Target, a DUF732 domain-containing protein: MRRALSAALITLALAGCSAPSQSEPQPTTTESKPAVPKVTEEQSADLLKRISPVAPKFTQEEIATNSRYVCAAILQGGSDKALVATVVKHFNRADDPIADTEAAGVVEAIRANGFCQENGAS

Starting binder, a nanobody (VHH): QVQLVESGGGLVQAEGSLRLSCLVSGDIASKSRLGWYRQAPGKQREFVARISSDGSTYYADSVRGRFTISKDNSKKTLYLQMGSLQPEDTAVYYCRLVGRDDYWGQGTQVTVSS

Numbering is sequential along each chain and follows no antibody scheme. All structures and outcomes are computed predictions rather than laboratory measurements.

The site comprises two target segments, each part helix and part loop. One presents Pro53, Val54, Pro56 and Lys57; the other spans Ala94 to Glu102 and includes the acidic Asp95, Asp96 and Glu102. In the starting binder, CDR1 Arg33 bridges the two, CDR2 and framework residues Tyr37 and Phe47 face the acidic segment, and CDR3 reaches target Lys57, Asp95 and Asp96.

## Round 1

The binder receives Arg50→Trp in CDR2 and Arg100→Gln in CDR3. Arg50 forms a salt bridge with target Glu102 and hydrogen-bonds to the target's Pro97 backbone; Arg100 bonds to its Lys57 backbone. Predicted affinity is severely compromised. No reliable pose emerges, possibly because these polar links are lost, though the replacements cannot be judged separately.

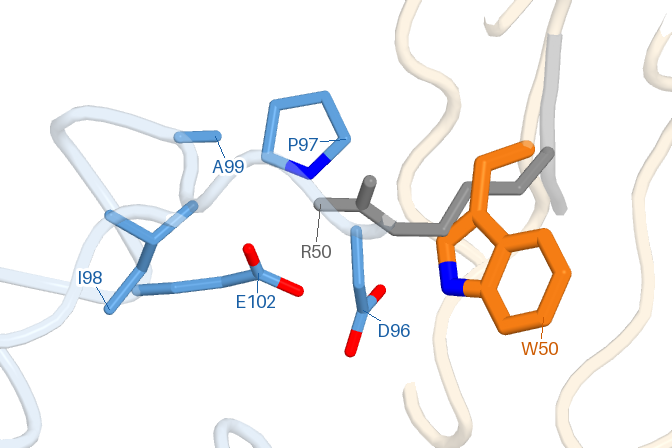
Arg50→Trp overlaid on the earlier pose, with the old side chain gray, the new one orange, and target residues including Pro97 and Glu102 blue. The close-ups each come from a single predicted structure, whose polar contacts are dashed; the text follows the consensus of the predictions, so the two can differ.

## Round 2

Arg33→Lys shortens the binder residue that pairs with target Asp96 and Glu102, rests against Val54 and Pro56, and hydrogen-bonds to the Val54 and Pro97 backbones. The current lead, still the starting design, is predicted to remain much the better binder. The variant cannot be placed confidently, suggesting that charge alone is insufficient in this background.

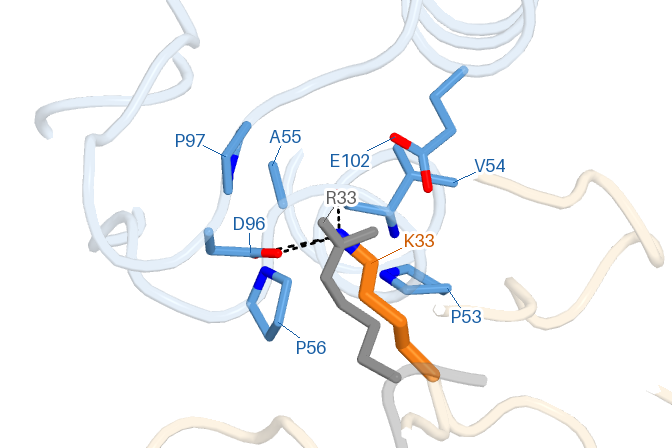
Arg33→Lys beside target Val54, Pro56, Asp96 and Glu102.

## Round 3

Arg33→Tyr puts an aromatic ring at the same bridging position. The binder is expected to be far weaker than the current lead. Its pose is uncertain, plausibly because neutral tyrosine cannot form the salt bridges.

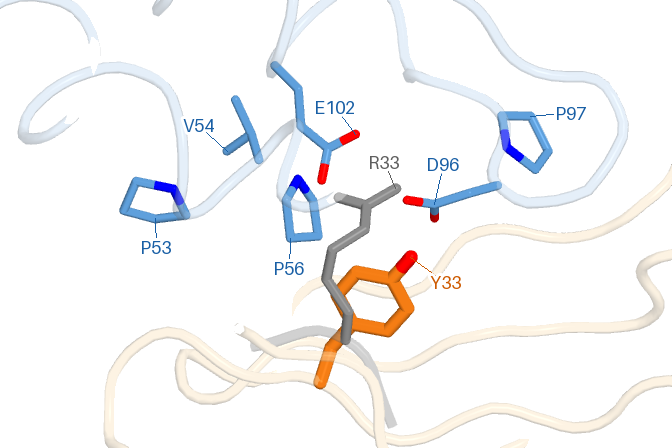
Arg33→Tyr overlaid on the earlier pose near target Val54, Asp96 and Glu102.

## Round 4

Gly99→Val adds a side chain where the binder's backbone hydrogen-bonds to target Lys57. Modelled complex formation is essentially unaffected, and the current lead stays. The bond persists, presumably because it needs no particular side chain.

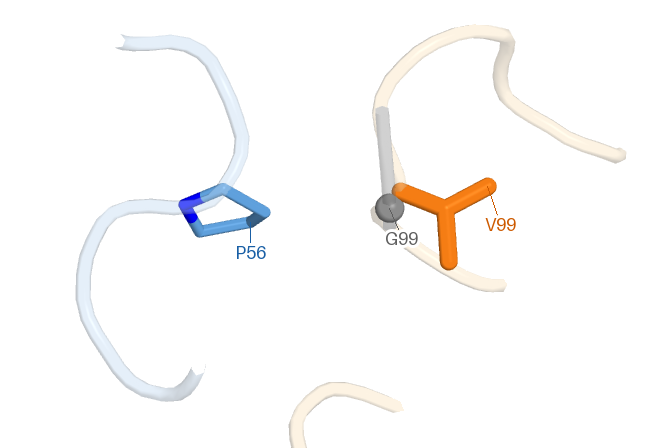
Gly99→Val beside target Pro56.

## Round 5

Val98→Gly and Asp102→Ser alter CDR3, where valine lies against target Asp96 and aspartate pairs with target Lys57. Predicted affinity falls sharply. No dependable pose is found; lost packing, lost charge pairing or a more flexible loop could each contribute.

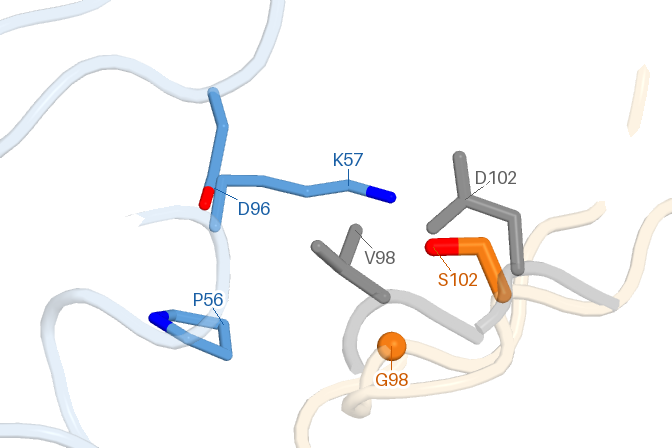
Val98→Gly and Asp102→Ser overlaid on the earlier pose near target Pro56, Lys57 and Asp96.

## Round 6

Tyr58→Val accompanies Gly99→Thr. Binder Tyr58 contacts target Ala99 and Glu102, while the Gly99 backbone bonds to target Lys57. The variant is predicted to outperform the current lead, and both replacements are carried forward.

Val58 sits against target Pro97 and Ala99, and Thr99 keeps the backbone bond. Binder Arg50 gains a salt bridge to target Asp96, and binder Ser52 a hydrogen bond to target Glu102. A smaller side chain may let CDR2 settle closer, but neither replacement is tested alone.

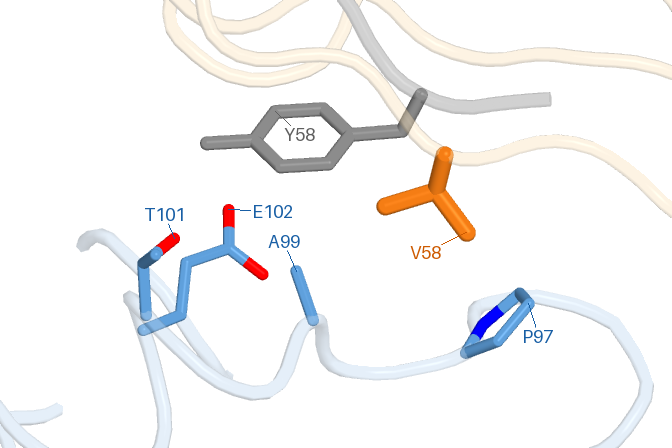
Tyr58→Val beside target Pro97, Ala99 and Glu102.

## Round 7

Ser56→Ile changes a CDR2 residue that grazes target Thr101. The binder is expected to be stronger and becomes the current lead. Ile56 only brushes target Ala99 and Thr101, and binder Ser52 loses its hydrogen bond, so the contacts do not explain the gain.

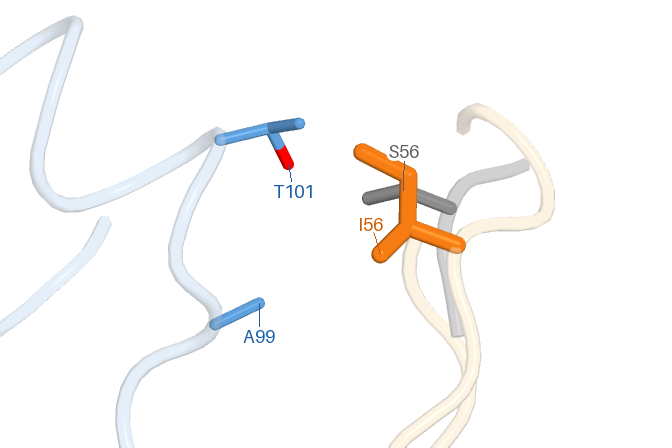
Ser56→Ile beside target Ala99 and Thr101.

## Round 8

Arg33→Lys is applied to the updated lead, whose arginine retains its original contacts with both target segments. Predicted complex formation is about the same, and arginine stays.

Lysine holds target Val54, Pro56 and Asp96 but not Pro97 or Glu102. Binder Phe47 gains contact with target Asp95, while CDR3 loses some packing and hydrogen bonding. The intervening replacements may cushion the change, perhaps through binder Arg50's added salt bridge.

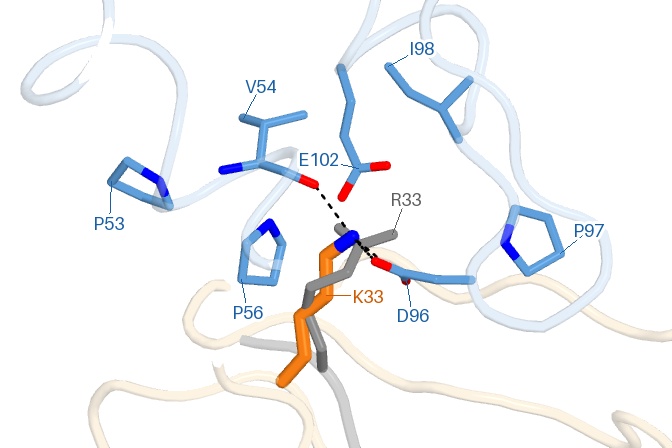
Arg33→Lys beside target Val54, Pro56, Asp96 and Glu102.

## Round 9

Arg100→Pro replaces a CDR3 residue that hydrogen-bonds to target Lys57 through both backbone and side chain. Predicted affinity improves, and proline is carried forward.

Pro100 keeps the backbone bond and nestles against target Pro56; its ring may also stiffen the loop usefully. In the binder, Ser52 regains its bond to target Glu102, while Arg33 loses its bond to target Pro97 and Val98 its packing against target Asp96.

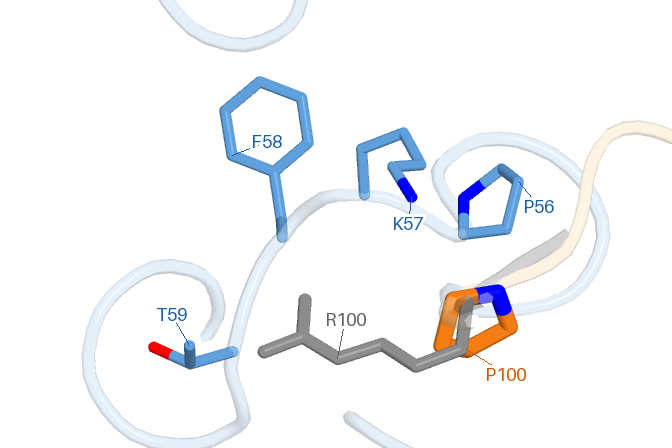
Arg100→Pro beside target Pro56 and Lys57.

## Round 10

Val98→Phe enlarges a binder residue now only skimming target Pro56 and Asp96. The current lead is predicted to bind far better. The variant has no reliable pose, perhaps because the ring lacks room.

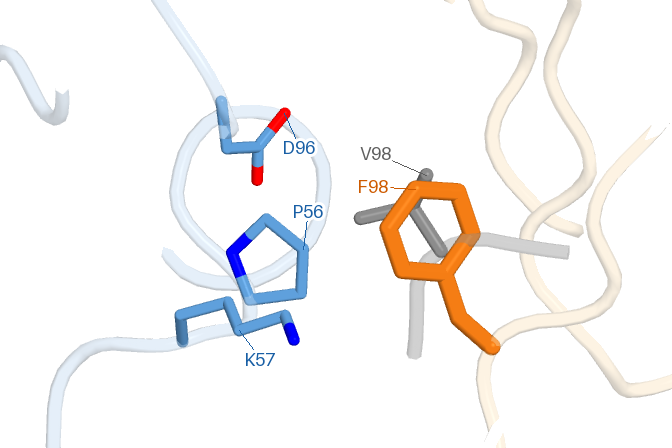
Val98→Phe beside target Pro56, Lys57 and Asp96.

## Round 11

Arg33→Lys is combined with Asp102→Ser. The binder's arginine pairs with target Asp96 and Glu102, and its aspartate with target Lys57. The variant is expected to bind much more weakly. Its placement is uncertain; disturbing charge pairs on both segments together may be too costly.

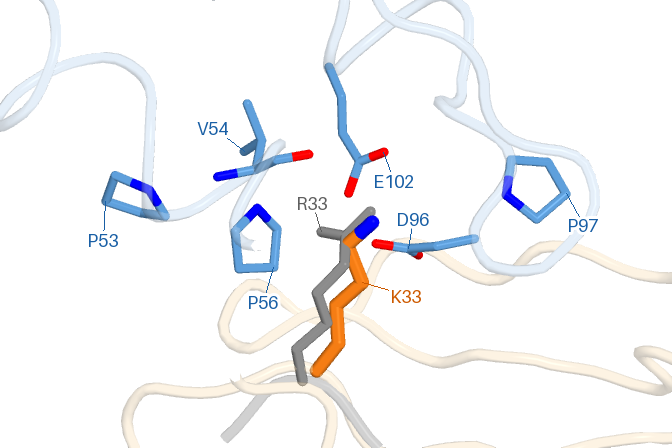
Arg33→Lys overlaid on the earlier pose near target Val54, Asp96 and Glu102.

## Round 12

Ile56→Phe and Pro100→Trp introduce aromatics where isoleucine touches target Glu102 and proline meets target Pro56 and Lys57. Together they are predicted to disfavor complex formation strongly.

Phe56 shifts to target Ala99. Trp100 keeps the backbone bond but trades target Pro56 for packing against Lys57 and Thr59, while binder Val98 picks up that proline. Binder Arg50, Ser52 and Val58 lose links to the acidic segment, suggesting that added bulk displaces CDR2.

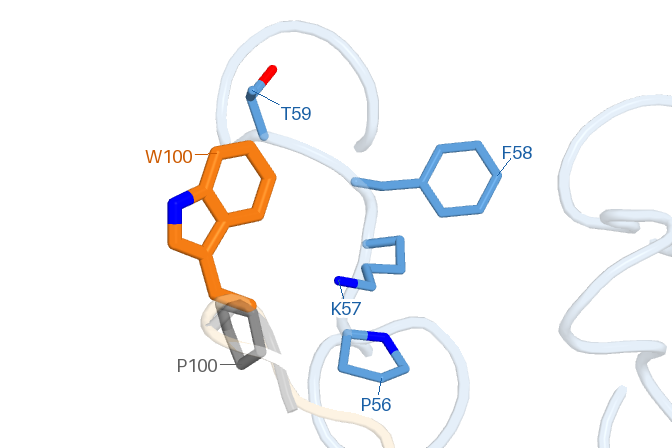
Pro100→Trp beside target Pro56, Lys57 and Thr59.

## Round 13

Arg50→Phe replaces the binder residue that pairs with target Asp96 and Glu102 and bonds to the Pro97 backbone. Computed affinity drops steeply. No trustworthy pose results, probably because a nonpolar ring cannot satisfy these polar partners.

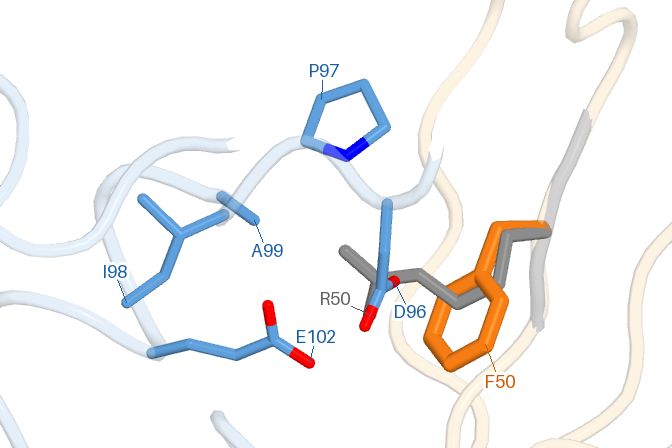
Arg50→Phe overlaid on the earlier pose near target Asp96, Pro97 and Glu102.

## Round 14

Arg96→Leu changes a binder residue that lies near the like-charged target Lys57 and engages target Asp95 through a salt bridge and a bond to its backbone. The current lead remains by far the better predicted binder.

Leucine makes no stable contact, and binder Ser52, Thr99 and Pro100 lose their hydrogen bonds. Anchoring to target Asp95 apparently outweighs any repulsion.

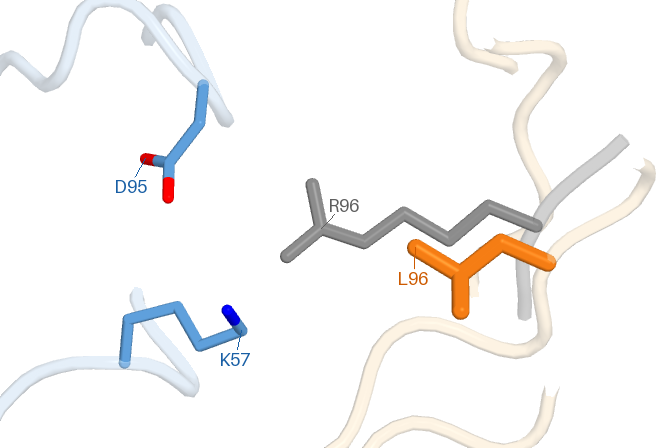
Arg96→Leu beside target Lys57 and Asp95.

## Round 15

Val98→Tyr places a hydroxyl-bearing ring where the binder lightly touches target Pro56 and Asp96. Binding is expected to be far weaker. The pose is unresolved, consistent with the crowding suspected for phenylalanine.

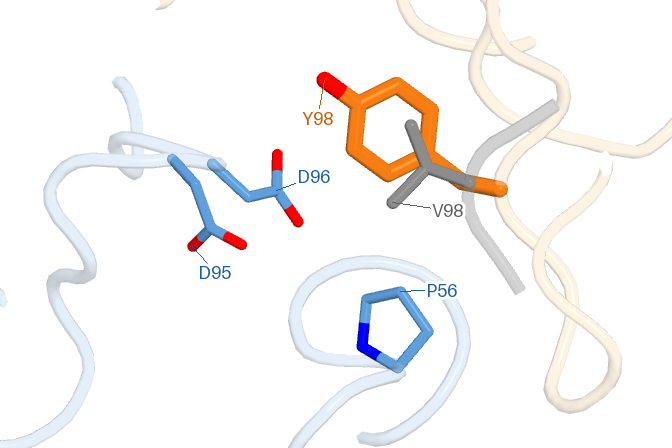
Val98→Tyr overlaid on the earlier pose near target Pro56, Asp95 and Asp96.

## Round 16

Val98→Ser and Pro100→Ile alter the binder valine bordering target Pro56 and Asp96 and the proline contacting target Pro56 and Lys57. Modelled complex formation is heavily disfavored.

Ser98 hydrogen-bonds to target Asp96, Ile100 bonds backbone to backbone with target Pro56, and binder Arg33 regains target Pro97. However, binder Ser52 loses its hydrogen bond and binder Arg96 its salt bridge. The new bonds seemingly cannot offset these losses and those of the proline's contacts.

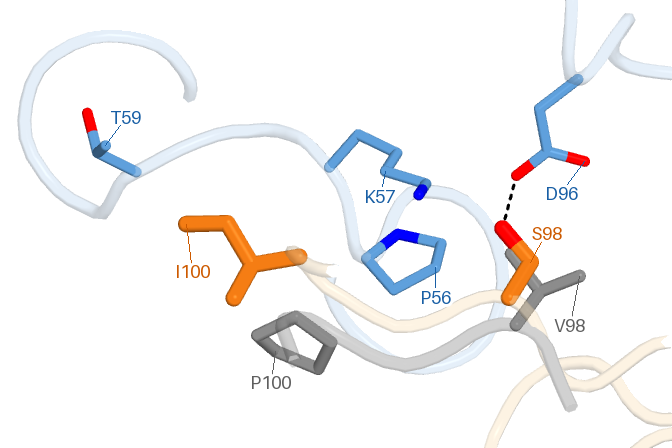
Pro100→Ile and Val98→Ser beside target Pro56, Lys57 and Asp96.

## Round 17

Arg33→Leu and Val98→Lys remove the binder charge paired with target Asp96 and Glu102 and add one beside target Pro56 and Asp96. Predicted affinity is greatly reduced. No convincing pose remains; the new lysine may be too long for its position or unable to stand in for the arginine.

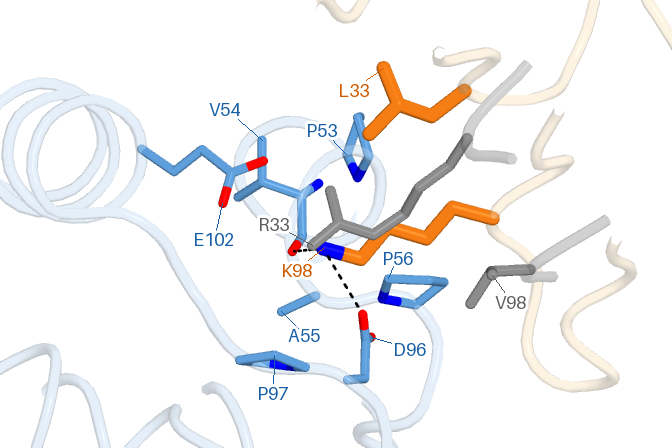
Arg33→Leu and Val98→Lys beside target Val54, Pro56, Asp96 and Glu102.

## Final design

The best design comes from round 9 and carries Ser56→Ile, Tyr58→Val, Gly99→Thr and Arg100→Pro. Its interface is confidently modelled, and it is predicted to bind far better than the starting nanobody.

Final sequence: QVQLVESGGGLVQAEGSLRLSCLVSGDIASKSRLGWYRQAPGKQREFVARISSDGITVYADSVRGRFTISKDNSKKTLYLQMGSLQPEDTAVYYCRLVTPDDYWGQGTQVTVSS

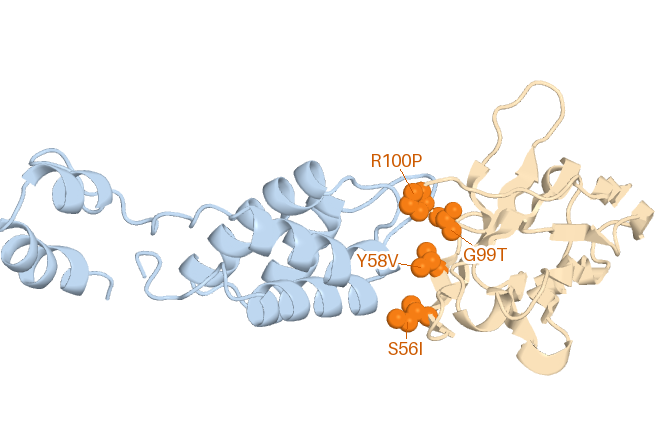
The final complex, with the target pale blue, the binder pale orange and side chains that differ from the start as orange spheres.

## What the predictions favor

The predictions favor binder arginines at 33, 50 and 96 facing target Asp95, Asp96 and Glu102, with framework Tyr37 and Phe47 packed alongside. Binder Asp102 complements target Lys57, although its contribution is never isolated. Around this charged core, the preferred binder has aliphatic residues at 56 and 58, a hydrogen-bonding serine at 52, and proline at 100 against target Pro56. Position 99 bonds through its backbone and accepts small branched side chains.

The predictions argue against replacing the core arginines with aromatic or aliphatic residues, and lysine at 33 is tolerated in only one background. Binder position 98 is best left as valine despite its light contact: aromatics fare poorly there, as do glycine, serine and lysine within paired replacements. Aromatics at 56 and 100 together are also disfavored.